User: A tryptophan on one helix of my target, a DUF2750 domain-containing protein from Betaproteobacteria, sits beside the loop that opens my 82-residue minibinder.

Target: MSYRLTHQEMESVSRLSQEARLEHFIKRVIDWEEIWSLRNDSGWVISQTDDSNIVAPFWPHPEYAKQCAVDEWSDTEPAVIELGVFLDKWLPGLWKDGRLVEVFRTPKQNGGVMTPTALRELVTAECNEAYGDDL

Starting binder: QEEYDPESIIFRLYRPGGKAFTFSPKTPPEELREILEELLEILEEDPEDKAARRGAIELYKVLRRKGEPEPIEDEEIRREVQ

Folding the sequences together gives this model.
Amino acid sequence: MSYRLTHQEMESVSRLSQEARLEHFIKRVIDWEEIWSLRNDSGWVISQTDDSNIVAPFWPHPEYAKQCAVDEWSDTEPAVIELGVFLDKWLPGLWKDGRLVEVFRTPKQNGGVMTPTALRELVTAECNEAYGDDL
Amino acid sequence: QEEYDPESIIFRLYRPGGKAFTFSPKTPPEELREILEELLEILEEDPEDKAARRGAIELYKVLRRKGEPEPIEDEEIRREVQ
Repeated sequence: MSYRLTHQEMESVSRLSQEARLEHFIKRVIDWEEIWSLRNDSGWVISQTDDSNIVAPFWPHPEYAKQCAVDEWSDTEPAVIELGVFLDKWLPGLWKDGRLVEVFRTPKQNGGVMTPTALRELVTAECNEAYGDDL
Repeated sequence: QEEYDPESIIFRLYRPGGKAFTFSPKTPPEELREILEELLEILEEDPEDKAARRGAIELYKVLRRKGEPEPIEDEEIRREVQ
């Protein structure tokens, strides 16, 4: 189970701007070393955003991902990816496959869309500021 | 704690107010072609439907990776798939 998350915090964070949610994502991810996405028995979701991009979606906590698992996505559940695996396998693999990433969408707001390499650089830079190069 | 595997993904193509499409690399080529045909029909009626266009591009790519390439008549789609 990830960090404790109250309903009040969920409401507050979900109202933040896209950029502020990206900053929140990175902070939580380097602290807890967990990334969350959605999957079912068939695999992980690759989804189309409102602006037609094809993205792999990611969240800092399972409850945020779960709030997005509605309607056509109701057959999926949150699943965790370890930070090292995310940086070393997921982001390079998504890049090789020509996929973008969407960071921290909510039911009311799209997440920030970027290349997997851009996200890897942001996370790595924050890890270096916090811990040096000890990832 | 799963590693990334391109064969263990599902695509969710969503059109506001329209039909959603779900498929994966393991979906039989005949079913992929049926979805593609439906998206191309949507584009025939509304060439500016960006969701249908992006979905068609993804289906052409999946079919090509499976060794079952589909001829692409739309020049803009062809450039994106190439």

How do they meet?

Expert: That loop lies against the target's helix around Trp90, while the binder's first strand pairs with target residues Trp44 to Gln48. Its second helix reaches the target's Ser52, Ile54 and Arg99. Structures and outcomes here all come from computer prediction, with nothing measured in a lab. Each design is compared with the reference, the best binder so far.

User: The binder's strand residue Phe11 packs against target Ile46 and Arg99. If I introduce F11L, does predicted binding go down?

Expert: No, it holds steady, so the reference stays. Leucine keeps Ile46 but loses Arg99, and binder Glu3 leaves target Lys89. A smaller hydrophobic side chain seems sufficient here.

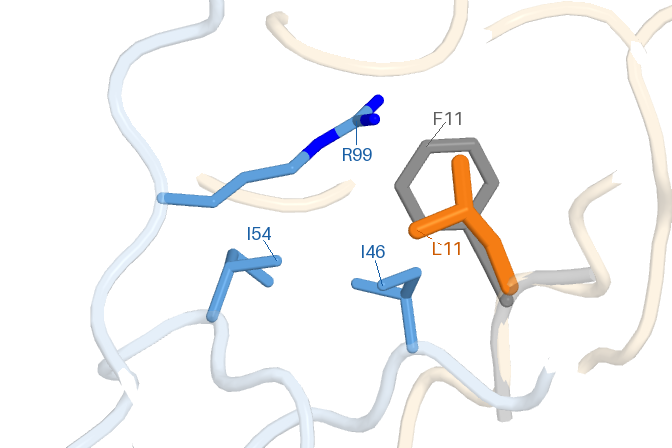
F11L beside target Ile46, Ile54 and Arg99, with the old side chain gray, the new one orange and target residues blue. Only one of the repeated predictions is pictured each time, with dashes for its possible hydrogen bonds; only those that persist from model to model count as bonds in the text.

User: Arg65, in the binder's second helix, grazes target Asp97. Does R65E make the binder stickier?

Expert: No, it is predicted to be about equally sticky, and isn't kept. Glutamate finds no steady partner, so the charge reversal probably happens too far out to matter.

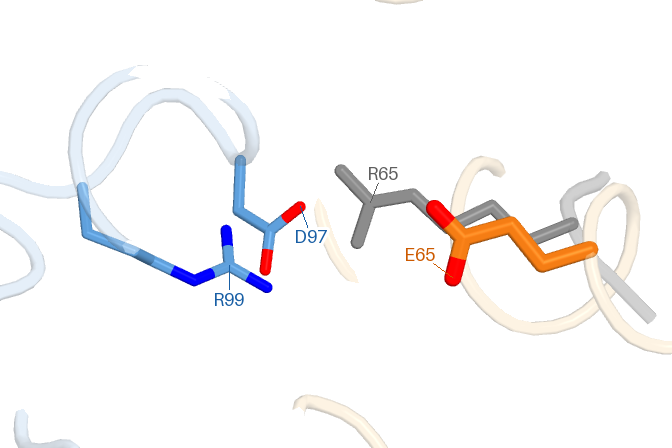
R65E with target Asp97 and Arg99.

User: Glu3, in the binder's opening loop, rests on target Lys89. Quick check on E3S: predicted gain, loss, or wash?

Expert: A wash, leaving the reference unchanged. Serine only brushes the target's Val85, Lys89 and Trp90, suggesting that an acid beside that lysine adds little.

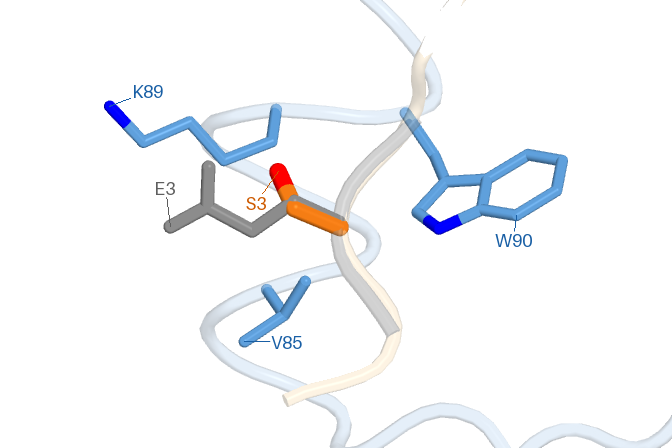
E3S near target Val85, Lys89 and Trp90.

User: Next door, binder Tyr4 packs against target Trp90, Gly93, Leu94 and Asp97, and hydrogen-bonds to that aspartate. What is the expected affinity change for Y4R?

Expert: A large decrease, so tyrosine stays. The variant has no reliably predicted pose. Arginine could in principle pair with Asp97, but it probably cannot replace a flat ring covering this mostly nonpolar patch.

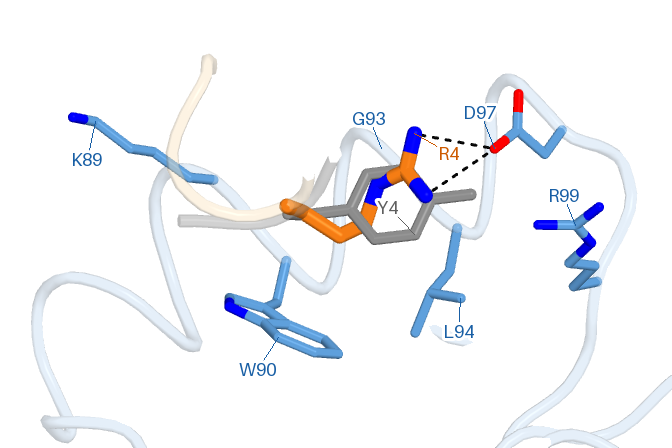
Y4R with target Trp90, Gly93, Leu94, Asp97 and their neighbors.

User: Ala51, in the binder's second helix, hydrogen-bonds through its backbone to target Gln48 and Ser52. Would the binder do better or worse after A51V?

Expert: Neither, predicted binding is similar and the reference stands. Valine packs against Gln48 but loses those hydrogen bonds, perhaps an even trade.

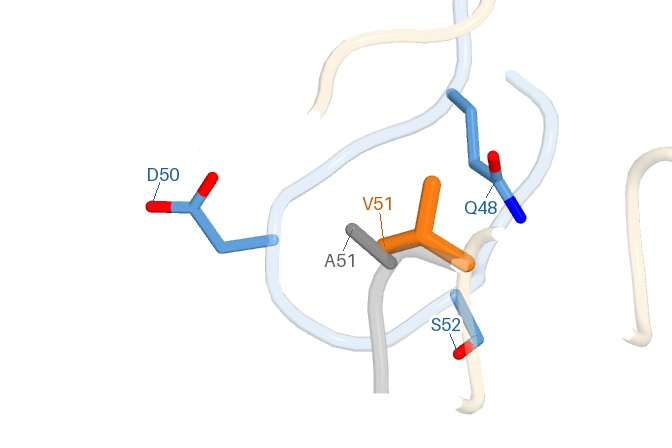
A51V beside target Gln48, Asp50 and Ser52.

User: Binder Tyr4 covers the Trp90 patch, and Pro6, in the same loop, just reaches target Asp97. With Y4E+P6A, does predicted binding go down?

Expert: Yes, it drops sharply, and both mutations are discarded. Again the binder cannot be placed with confidence. Glutamate removes the ring and may repel Asp97, while alanine may loosen the loop. Y4R makes me suspect the lost tyrosine, but this design cannot separate the two.

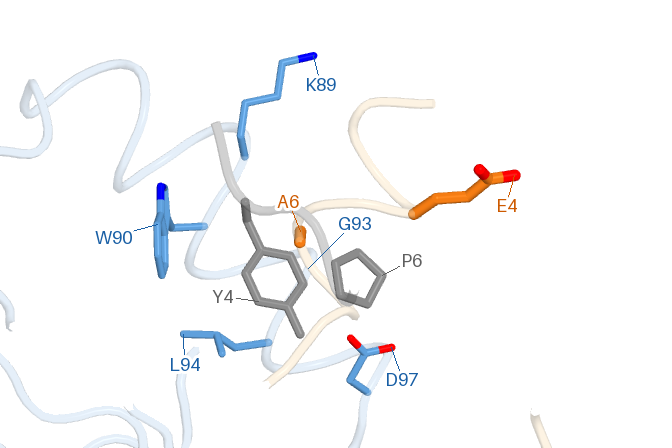
Y4E+P6A laid onto the earlier design's pose, near target Trp90, Gly93, Leu94 and Asp97.

User: The binder's loop residue Glu2 makes a backbone hydrogen bond to target Trp90. Is E2D any stickier?

Expert: No, about equally sticky in the prediction, so Glu2 remains. Aspartate keeps that bond and adds one to the backbone of target Glu82. The shorter acid may be tolerated because the Trp90 bond uses the binder's main chain.

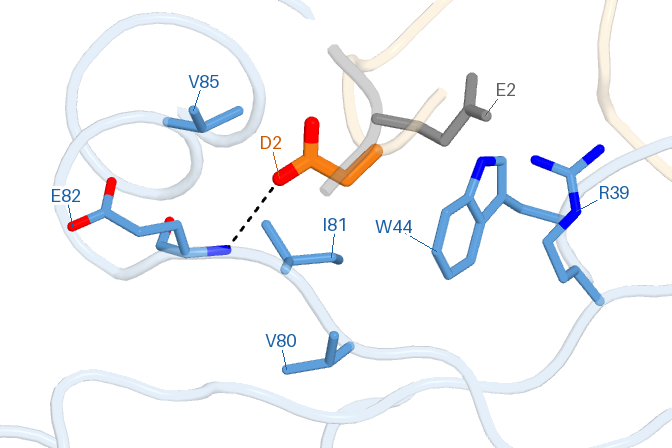
E2D with target Arg39, Trp44 and Glu82 among the surrounding residues.

User: Binder Gln1 shares a backbone hydrogen bond with target Val80, and Pro6 skims target Asp97. Is Q1D+P6F a gain, a loss, or a wash?

Expert: A predicted wash, and neither is kept. Neither new residue holds a steady contact, and binder Glu3 slips off target Lys89. Those original contacts appear dispensable.

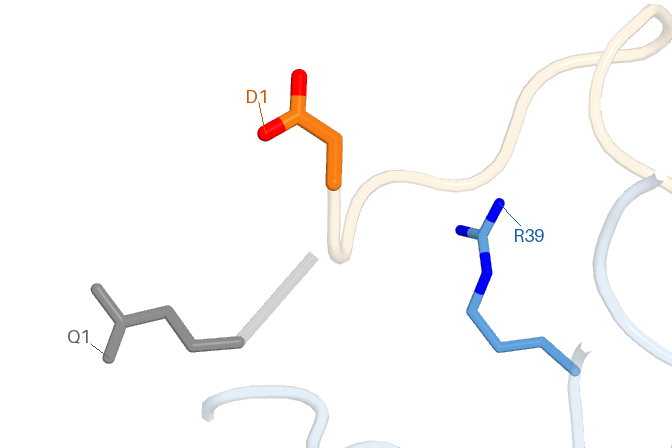
Q1D near target Arg39, with the old binder laid onto the new pose.

User: Back to the binder's helical Arg65, at the fringe of target Asp97. What affinity change is expected for R65Y?

Expert: None to speak of, so the reference holds. Tyrosine makes no lasting contact, and binder Glu3 again loses target Lys89. With an acid and an aromatic both neutral, this position looks peripheral.

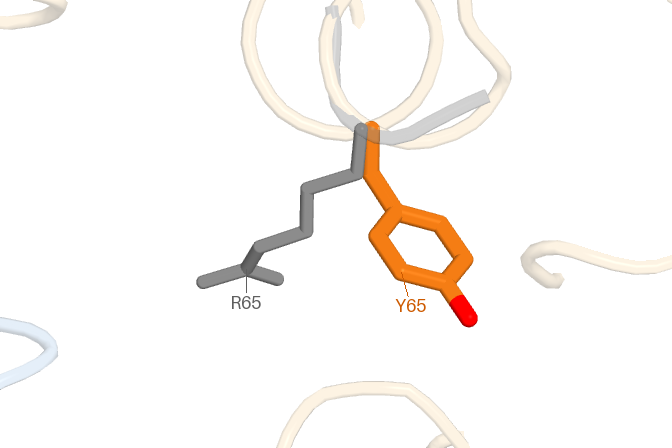
R65Y with the old binder laid onto the new pose and no target residue close enough to draw.

User: Arg54, on the same binder helix, lies against target Ser52 and Ile54. Is binding better or worse after R54A?

Expert: Neither, it is predicted to be similar, and arginine stays. Alanine still touches Ile54, though the Ser52 contact goes, as does binder Glu3's with target Lys89. The long side chain apparently contributes little in this design.

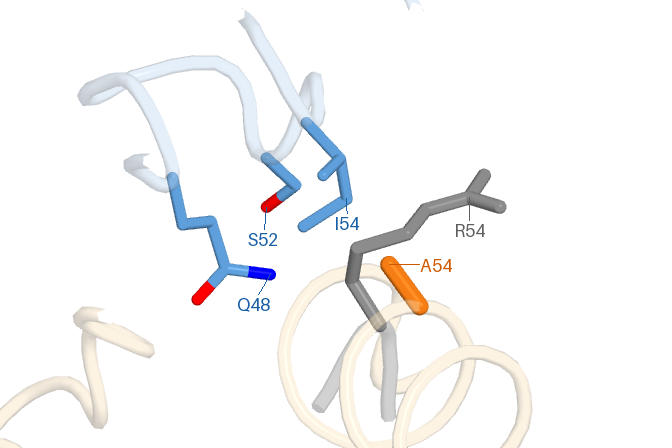
R54A beside target Gln48, Ser52 and Ile54.

User: Ser8, just before the binder's first strand, pairs backbone to backbone with target Trp44. If I introduce S8N, does predicted binding go down?

Expert: No, it goes up, and this becomes the reference. Asparagine makes the same backbone bond, so the contacts don't explain the gain. It might favor the loop shape leading into the strand.

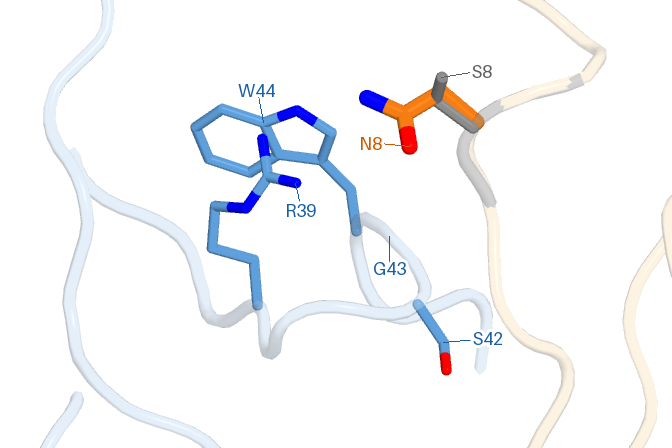
S8N near target Arg39, Ser42, Gly43 and Trp44.

User: The binder's strand residue Ile10 packs against target Ser42 and Val45, with backbone bonds to Trp44 and Ile46. Does adding I10V make it stickier?

Expert: Yes, stickier by prediction, so the reference now carries S8N+I10V. Valine retains all those contacts, although binder Tyr4 loses a hydrogen bond it had acquired to target Arg99. The contacts offer no clear reason, but valine suits strands and, being one carbon smaller, may fit more easily.

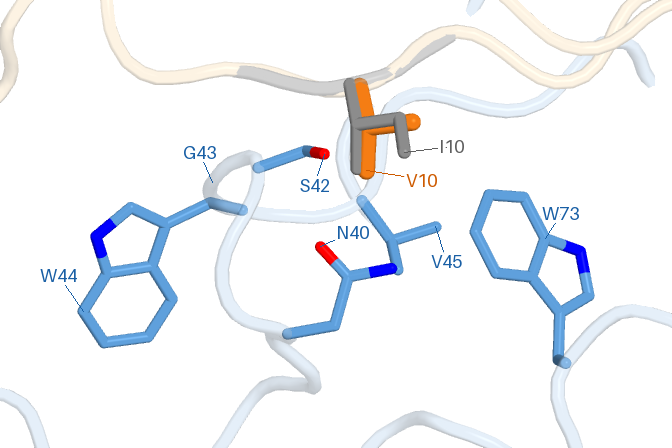
I10V with target Ser42, Trp44, Val45 and nearby residues.

User: The binder's helical Ala51 still has its backbone bonds to target Gln48 and Ser52. Quick check on A51H: gain, loss, or wash?

Expert: A predicted gain, and it joins the reference. Histidine keeps the backbone bond to Gln48, packs against Gln48 and Ser52, and hydrogen-bonds to the target's backbone at Thr49, Asp50 and Ser52. Binder Arg54 also gains hydrogen bonds to target Ser52 and Asn53. Since valine changed little, the benefit probably comes from a polar ring that can engage this turn's backbone.

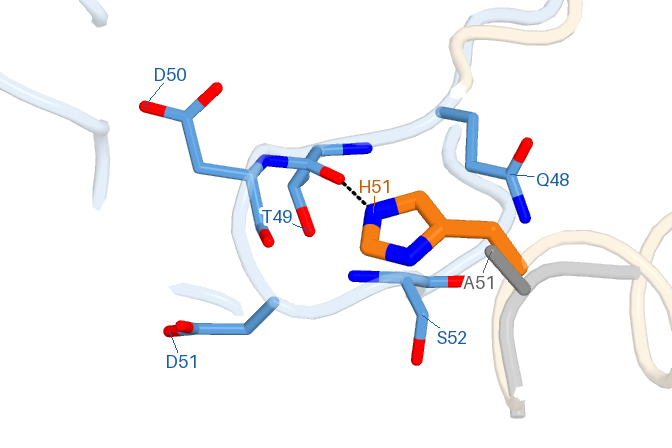
A51H beside the target stretch from Gln48 to Ser52.

User: Binder Gln1 now rests against target Ile81, Glu82 and Val85, and the strand's Ile9 against target Ile46. What affinity change is expected for Q1S+I9V?

Expert: An increase, and both enter the reference. Ser1 hydrogen-bonds to the backbone of Glu82 and packs against Glu82 and Val85, while Val9 keeps Ile46. A better anchored chain end or an easier strand fit could be responsible, but neither mutation is tested alone.

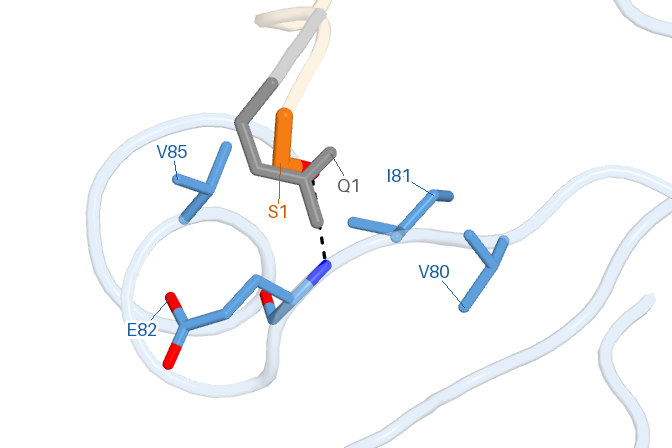
Q1S with target Val80, Ile81, Glu82 and Val85.

User: In this reference, binder Tyr4 covers its helical patch and hydrogen-bonds to target Asp97 and Arg99. Would binding be better or worse after Y4V?

Expert: Much worse, according to the prediction, so it is rejected. Valine keeps only Trp90, through packing and a backbone hydrogen bond, and binder Ser1 loses target Glu82 and Val85. Hydrophobicity alone seems insufficient: the site probably needs tyrosine's broad ring, and perhaps its hydroxyl.

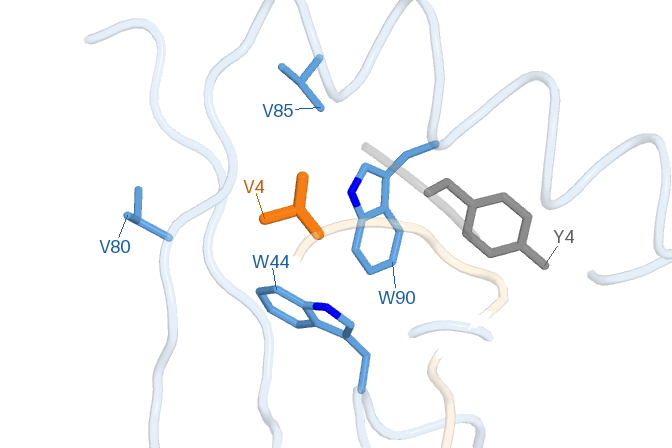
Y4V near target Trp44, Val80, Val85 and Trp90, with the old binder laid onto the new pose.

User: The binder's loop residue Glu3 rests on target Lys89. If I introduce E3Q, does predicted binding go down?

Expert: No, it holds steady, and the reference is unchanged. Glutamine packs against Lys89 too. As with serine, the negative charge appears unnecessary.

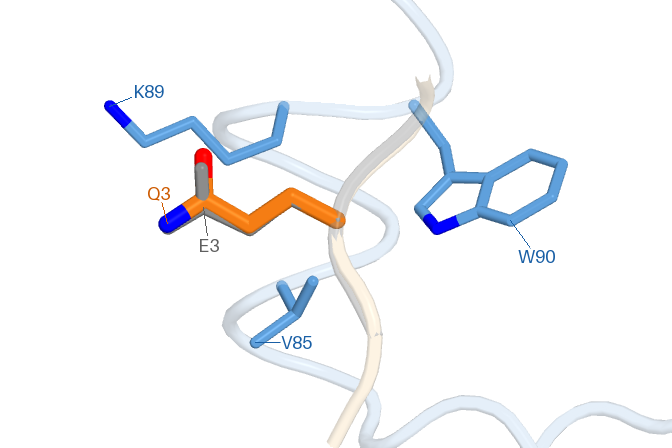
E3Q near target Val85, Lys89 and Trp90.

User: Which design is best overall, and what does this target want?

Expert: The best is Q1S+S8N+I9V+I10V+A51H, with a confidently modelled interface and far better predicted binding than the start.

Final binder: SEEYDPENVVFRLYRPGGKAFTFSPKTPPEELREILEELLEILEEDPEDKHARRGAIELYKVLRRKGEPEPIEDEEIRREVQ

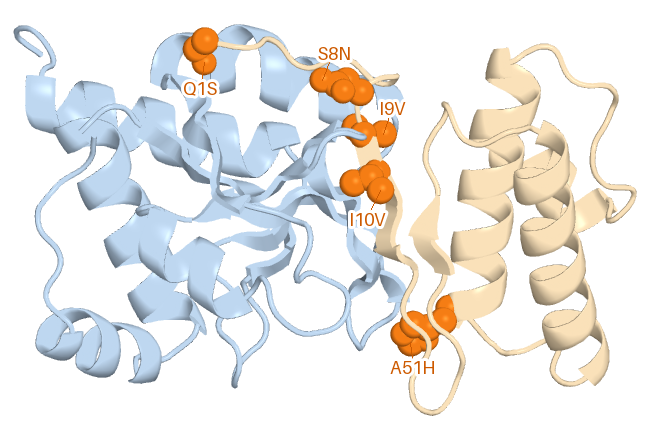
The final complex, with the target pale blue, the binder pale orange and side chains that differ from the start as orange spheres.

Above all, the predictions favor keeping binder Tyr4 over the target's Trp90, Gly93 and Leu94, hydrogen-bonded to Asp97 and Arg99. They also favor a binder strand paired with target Trp44, Ile46 and Gln48, entered through Asn8, with a compact valine at position 10 and hydrophobic side chains at 9 and 11. At binder position 51 they favor histidine, which can hydrogen-bond to the target's backbone around Asp50. Ser1 and Val9 are supported only as a pair.

Binder Arg12 and Glu58 form modelled salt bridges with target Asp75 and Arg99, respectively, but neither is tested. Binder positions 2, 3, 54 and 65 tolerate the substitutions tried without a predicted gain. What to avoid is replacing Tyr4 with a charged or small side chain, since every design that does so is predicted to bind far worse.